# Reading mutations in a minibinder for phosphoglycolate phosphatase

The target is a bacterial phosphoglycolate phosphatase.

Target sequence: MDGEPQSSMYSAVLWDNDGVLVDTEKYYFLATRMILSEVQVELTEALFCELFLVQSKGAWHLAAEKGVSQEGLELLRSRRNELYLRMLCGEEIAVAGVEDTLQRLAGKFRMAIVTSSHRDHFDAIHRRTGFLKYFDLVLTREDYRHSKPDPEPYLRATELLKVDPQFALAIEDSKRGLTAAKRAGLACWAIPNRLSSIGDFAEADRVLTDVREVAALLLPGSHPPMRHEALAKE

Starting minibinder: MEKVLGRMYLKSGDPVTLLQDEEGKYKIVVRPYVDLKKLSEEEIEKKADDAIKKAAKFLGVDPKEFKKIVEVEFVKKN

Backbone model:
């Protein structure tokens, strides 16, 4: 009868990477905007959010409409990827509070990363974060066929962890990720950031403002960070 | 053909892949970031033990029993 506020509601926490663990979406947007400007395509933040963070459609069809050939599209894409990785070089991209949160959750939940990033980008990003040791499983783009908002990435992760989706919690920053998790039957807590906040998060089980709230809500006796400092970190 | 059951990481940050062949035999592939030639025998043993524990936890099996049936392979990082 007396339910303890604890991990018994969830046995697994499945984490999105970009925008949740690492602040990489800003650089992906900037790199994509710079490359598209070379072919007279203007990429606004609103358009980026819609095409990449809601629809998972990408923007290369816009370059094709300007007459760029298939070979030209592949070259632009390759150059965007190189520029993106250069922008990440030397930057502190770990989201504030993530490591403390992972450390507090370690050993209490099965934990996985479910990312849309390809393995080479993912490994390059995390070479310096030290976050990967906290996770039991990592799925990158190569580990599934259909991207978010398709539920497959989350269904695959729960299958490999041997956890019933109804006892798994996803942590997401984007509408497409939220949709994927809910379609897979998971609970999902959203932590939108400036770029992703344009999306609709009505189906989220919770909307948080700071990753530290995850540990505070999952563990007994914990309190969220001081509110003034959390609000100022935007 | 070997099926990937999971990808995980040691405390050191080294990637680990857990595999199972068609006969159900398990294999762990460890890809240390540090050149294998620079690792002492003790360091290699510790990484292997850590990989076995990580994979056993992932599978939900006793690590001492799992150690008896799993093959551990070290591969240099590309």
């Amino acid at each position: 009868m007396d339910g303890e506020p604890q991990s018994s509601m969830y046995s697994a926490v499945l984490w999105d990477n970009d925008g949740v663990l690492v602040d990489t979406e800003k650089y992906y947007f900037l790199a994509t905007r710079m490359i598209l400007s070379e072919v007279q395509v203007e990429l606004t933040e609103a358009l980026f959010c819609e095409l990449f963070l809601v629809q998972s459609k990408g923007a290369w069809h816009l370059a094709a409409e300007k007459g760029v050939s298939q070979e030209g599209l592949e070259l632009l894409r390759s150059r965007r990827n190189e520029l993106y990785l250069r922008m990440l070089c030397g930057e502190e991209i770990a989201v504030a509070g993530v490591e403390d949160t992972l450390q507090r959750l370690a050993g209490k939940f099965r934990m996985a990363i479910v990312t849309s990033s390809h393995r080479d980008h993912f490994d390059a990003i995390h070479r310096r974060t030290g976050f990967l040791k906290y996770f039991d499983l990592v799925l990158t783009r190569e580990d599934y066929r259909h991207s978010k908002p398709d539920p497959e990435p989350y269904l695959r992760a729960t299958e490999l962890l041997k956890v019933d989706p109804q006892f798994a919690l996803a942590i997401e920053d984007s509408k497409r990720g939220l949709t994927a998790a809910k379609r897979a039957g998971l609970a999902c807590w959203a932590i939108p950031n400036r770029l992703s906040s344009i999306g609709d998060f009505a189906e989220a089980d919770r909307v948080l403002t700071d990753v530290r709230e995850v540990a505070a809500l999952l563990l007994p006796g914990s309190h969220p960070p001081m509110r003034h400092e959390a609000l100022a970190k935007e | 053909m070997e099926k990937v059951l999971g990808r995980m990481y040691l405390k050191s940050g080294d990637p680990v892949t857990l595999l199972q062949d068609e006969e159900g035999k398990y294999k762990i592939v460890v890809r240390p970031y540090v050149d294998l030639k620079k690792l002492s025998e003790e360091e290699i043993e510790k990484k292997a033990d850590d990989a076995i524990k990580k994979a056993a936890k992932f599978l939900g099996v006793d690590p001492k029993e799992f150690k008896k049936i799993v093959e551990v392979e070290f591969v240099k990082k590309n």

Everything said here about binding is inferred from predicted structures, with nothing measured in an experiment.

## A loop and the first strand

What does Lys37Glu do in a binder loop where the lysine has no stable contact with the target? The mutant is inferior by the score to the starting sequence, our initial working design. It can no longer be placed reliably on the target, which the contacts do not explain.

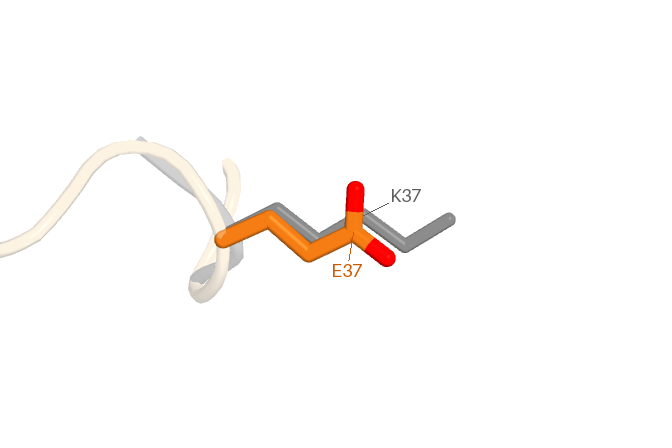
Lys37Glu is overlaid on the earlier pose, with the old side chain gray, the new one orange and no target residue (blue in these close-ups) near enough to draw. Dashes in these pictures mark polar contacts in a single prediction; the text goes by what most predictions agree on, which may be fewer bonds.

Leu10, on the binder's first strand, only grazes the target's Lys133, so what follows from Leu10Phe? The modelled interface deteriorates. The pose becomes uncertain, perhaps because the larger, rigid ring disturbs the strand's local packing.

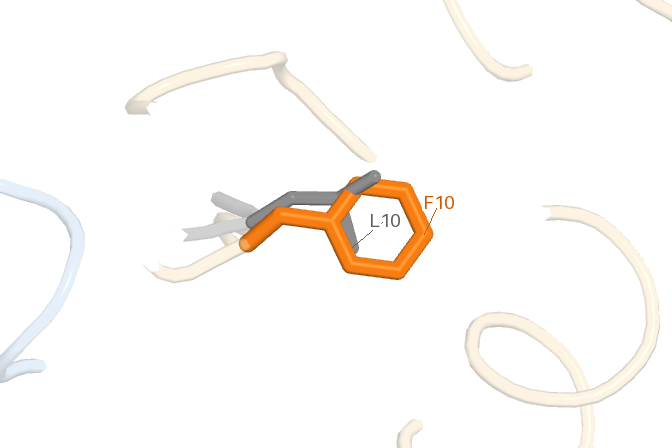
Leu10Phe is shown with no target residue close enough to draw.

## Along the first helix

Phe58, in the binder's first helix, rests against the target's Asp136 and Leu137 while its backbone hydrogen-bonds to Arg110. How does Phe58Glu fare? It is inferior by the score, and no dependable pose emerges. Glutamate probably suits this site poorly, since it removes a hydrophobic surface from Leu137 and brings negative charge near Asp136.

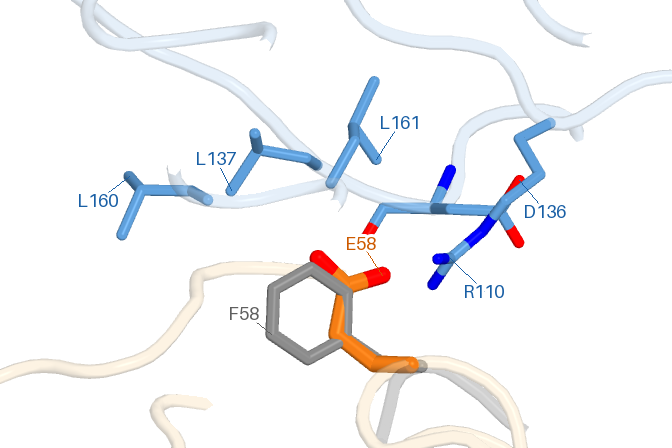
Phe58Glu is overlaid on the earlier pose beside target residues Arg110, Asp136, Leu137, Leu160 and Leu161.

What happens with Lys54Pro, at a helical lysine that hydrogen-bonds to the target backbone at Lys133 and Phe135? The modelled interface deteriorates, leaving the binder's placement in doubt. Proline cannot donate those bonds and also tends to break helices, so the cause could be structural.

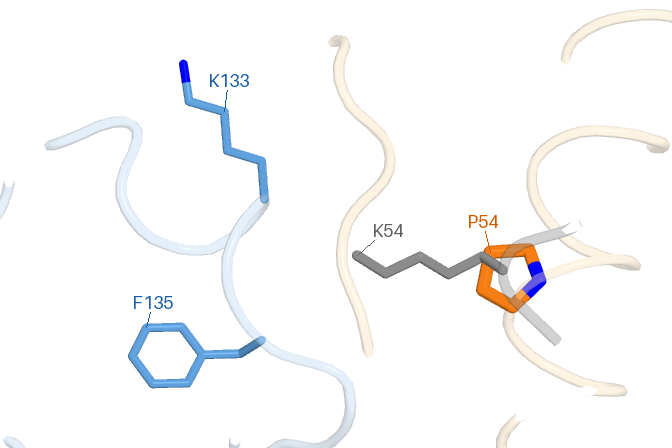
Lys54Pro is shown with the target's Lys133 and Phe135.

Further along the helix, Lys57 brushes the target's Arg110 and Asp136. What is the effect of Lys57Val? This mutant is inferior by the score and has no trustworthy pose. Valine removes a positive charge near Asp136 and is less comfortable in a helix, and either could matter.

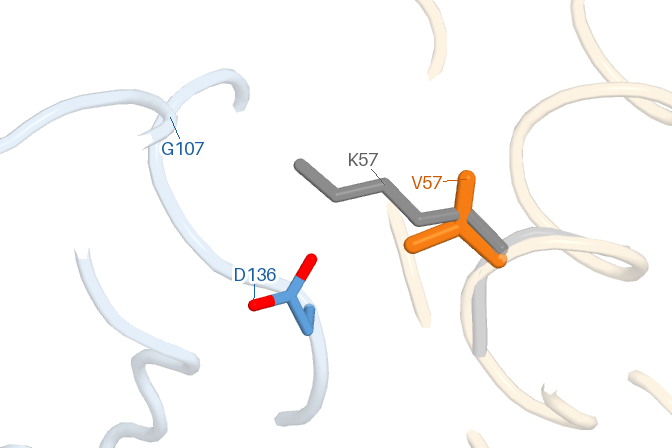
Lys57Val is overlaid on the earlier pose near the target's Gly107 and Asp136.

How does Lys57Gln compare, replacing the same lightly touching lysine with a neutral, polar side chain? The modelled interface deteriorates, and the pose is again unsettled. Glutamine is well suited to helices, so the lost charge is the more plausible common cause.

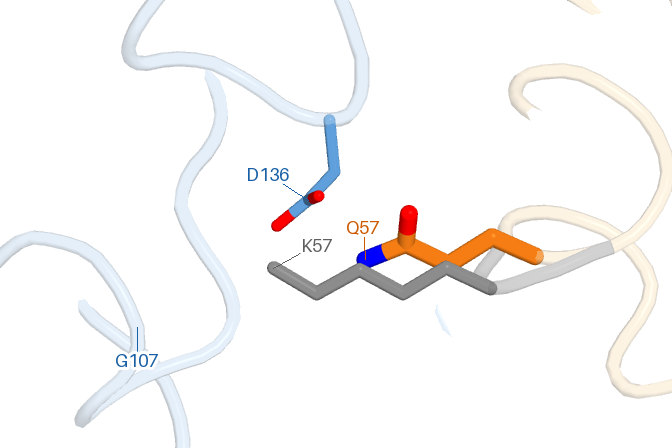
Lys57Gln is shown near the target's Gly107 and Asp136.

## The paired strand and its surroundings

The binder's Arg7 pairs its backbone with the target's Val138, forms a salt bridge with Asp143 and lies against Arg119 despite their like charges. What does Arg7His change? By the score the two are about level, so the working design keeps arginine. Histidine retains the backbone pairing and the packing, and hydrogen-bonds to both Arg119 and Asp143. Those bonds and relief from repulsion may offset the lost salt bridge.

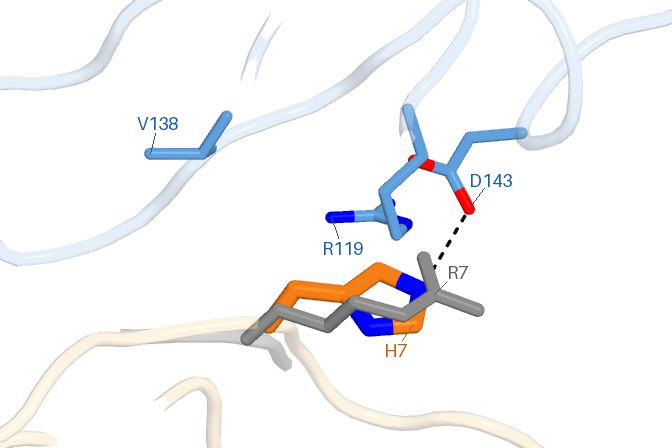
Arg7His is shown with the target's Arg119, Val138 and Asp143.

Leu59, in the first helix, makes no lasting contact with the target. What comes of Leu59Ile? The mutant is inferior by the score, with no reliable placement. Contacts offer no explanation, although isoleucine's branching next to the backbone might disturb the binder's own packing.

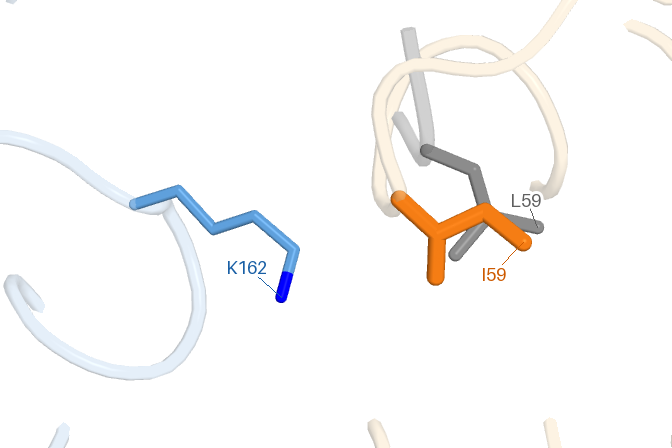
Leu59Ile is shown near the target's Lys162.

What about Arg7Pro, at the strand residue that meets the target's Arg119, Val138 and Asp143? The modelled interface deteriorates and the pose becomes doubtful. Proline has neither a backbone NH for strand pairing nor a polar group to offer Asp143, and both are likely to count.

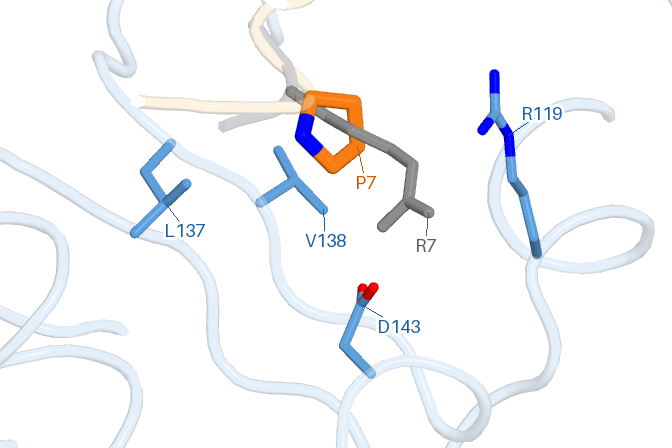
Arg7Pro is shown with the target's Arg119, Leu137, Val138 and Asp143.

Val34 sits in a binder loop without any steady target contact. How does Val34Glu turn out? It is far superior by the score and becomes the working design. The glutamate makes no steady contact either, so the gain is presumably indirect, perhaps through the loop's conformation or the binder's overall charge.

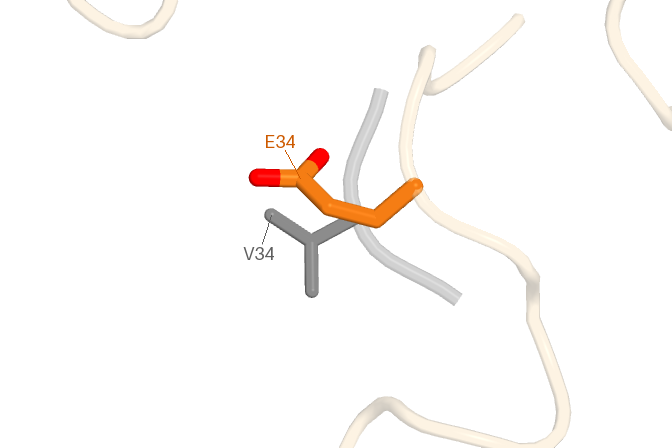
Val34Glu is shown with no target residue close enough to draw.

In this working design Arg7 lies against the target's Arg119 and pairs with Val138, though the Asp143 salt bridge is not seen. What does Arg7Ser do? The modelled interface deteriorates sharply, and no convincing pose remains. Serine can still form backbone bonds, but it is probably too short to cover Arg119 as arginine and histidine do.

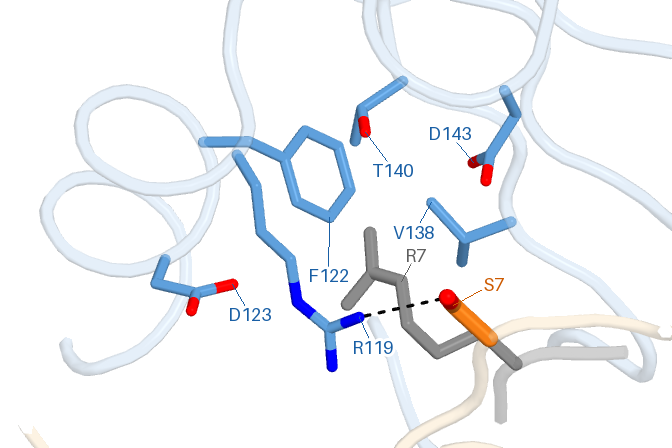
Arg7Ser is shown among the target's Arg119, Phe122, Asp123, Val138, Thr140 and Asp143.

## Around the rim

Lys76 lies in a loop near the binder's C-terminus and has no persistent partner on the target. What is the result of Lys76Gln? The modelled interface improves, and the mutation joins Val34Glu in the working design. Gln76 gains no stable contact, so the interface itself supplies no reason.

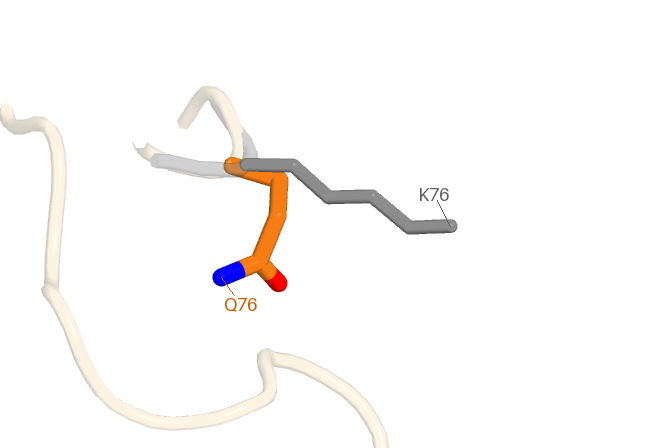
Lys76Gln is shown with no target residue in drawing range.

What about Lys53Glu, a charge reversal at a helical position that does not steadily touch the target? The modelled interface is essentially unchanged, and the working design keeps lysine. Glu53 also stays clear of the target. Making the binder more negative is evidently not a general recipe.

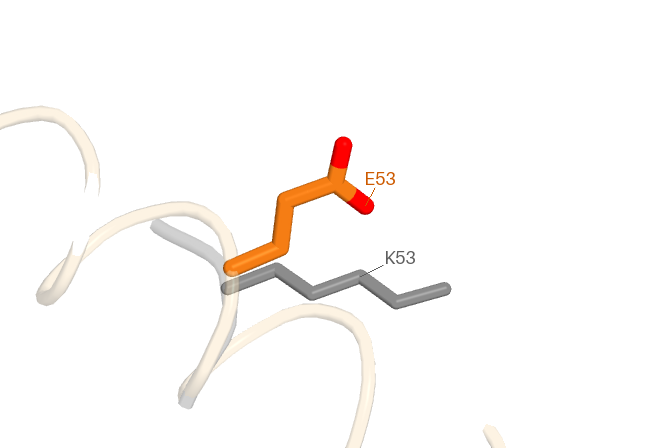
Lys53Glu is shown with no target residue near enough to draw.

The binder's loop residue Lys11 leans on the target's Lys133. How does Lys11Asn fare? It is superior by the score and is carried forward. Asn11 only skims Lys133, and the binder's Lys54 loses its hydrogen bonds to the backbone of Lys133 and Phe135. Removing a positive charge beside a target lysine may outweigh those losses. This also suggests that Lys54Pro suffered more from helix distortion than from missing bonds.

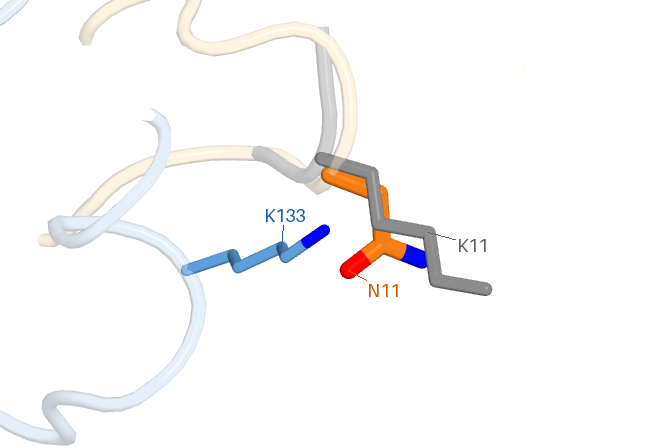
Lys11Asn is shown beside the target's Lys133.

## Where strand and helix meet the target

Arg7 now has its salt bridge to the target's Asp143 again, alongside its contacts with Arg119 and Val138. What does Arg7Trp bring? The mutant is far inferior by the score. Tryptophan keeps the backbone pairing and presses against Arg119, Leu139 and Asp143, while the binder's Tyr9 gains a hydrogen bond to Arg119. The added packing apparently cannot replace the polar bonds to Asp143 that arginine and histidine can make.

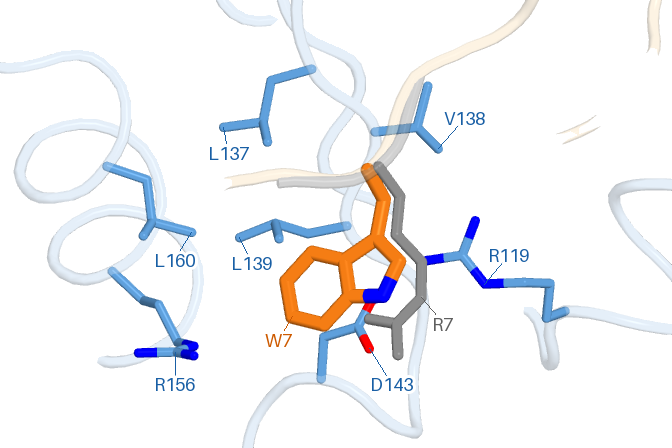
Arg7Trp is shown among target residues including Arg119, Val138, Leu139 and Asp143.

In the working design, the binder's Lys57 forms a salt bridge with the target's Asp136. What follows from Lys57Phe? The modelled interface deteriorates greatly. The ring lies against Arg110 and Asp136 but cannot form the ion pair. Together with the valine and glutamine mutants, this points to a preference for positive charge here.

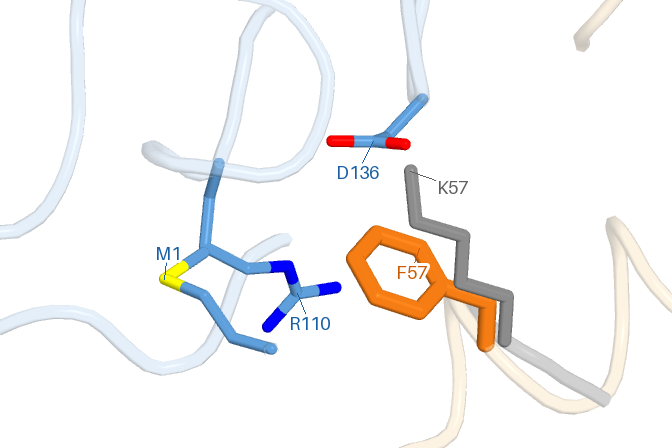
Lys57Phe is shown with the target's Met1, Arg110 and Asp136.

The binder's Phe58 now touches the target's Leu160 as well as Asp136 and Leu137, and keeps its backbone bond to Arg110. How does Phe58Trp compare? It is far inferior by the score, and its position on the target is uncertain. The larger ring may not fit the available space. With the glutamate result, this suggests that both size and hydrophobicity matter.

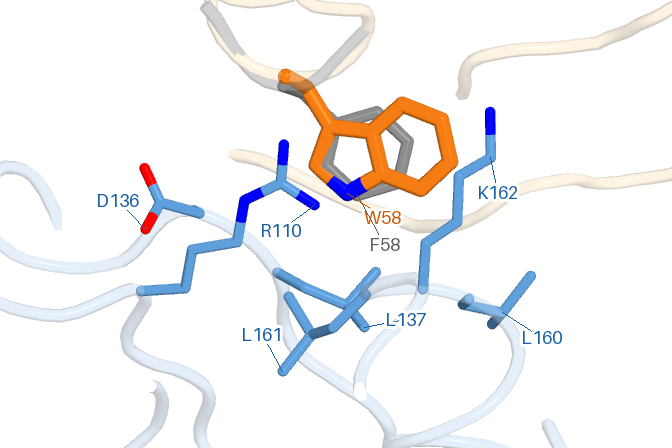
Phe58Trp is shown among the target's Arg110, Asp136, Leu137, Leu160, Leu161 and Lys162.

## The interface as a whole

The best design carries Lys11Asn/Val34Glu/Lys76Gln. It is far superior to the start by the score, and its interface is predicted with confidence.

Final sequence: MEKVLGRMYLNSGDPVTLLQDEEGKYKIVVRPYEDLKKLSEEEIEKKADDAIKKAAKFLGVDPKEFKKIVEVEFVQKN

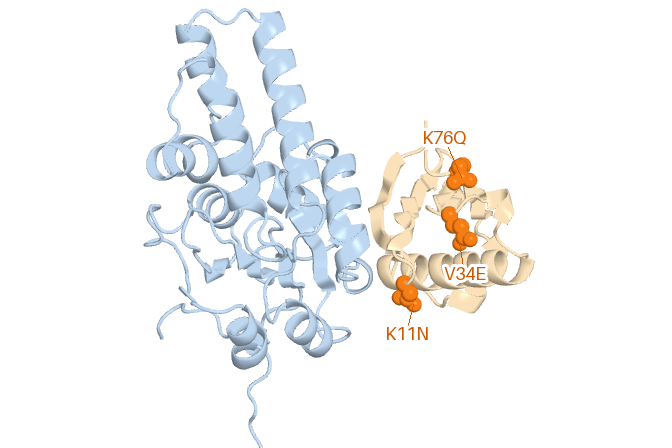
The final complex shows the target in pale blue and the binder in pale orange, with side chains that differ from the start as orange spheres.

The predictions favor a binder strand paired with the target's Val138. Binder position 7 is best served by a polar side chain able to lie against Arg119 and bond to Asp143, with arginine and histidine about equal when compared. The binder's Tyr9 packs against the target's Phe122, Asp123, Leu132 and Val138 and hydrogen-bonds to Asp123, though no mutant tests its importance.

On the binder's helix, the predictions favor lysine at 57 to pair with the target's Asp136. At 58 they favor phenylalanine, with its ring against Asp136, Leu137 and Leu160 and its backbone bonded to Arg110. Two further contacts are modelled but untested: binder Tyr33 rests on target Arg127, and binder Lys77 forms a salt bridge with target Asp123.

The changes to avoid, by these predictions, are proline in the paired strand or the helix, serine or tryptophan at 7, loss of the charge at 57, and glutamate or tryptophan at 58. The gains all come from binder loops: a neutral residue at 11 beside the target's Lys133, and Glu34 and Gln76 without steady contact. Such peripheral positions are worth exploring one at a time, since Lys37Glu, Leu10Phe and Leu59Ile show that residues with little or no contact can also harm the modelled interface.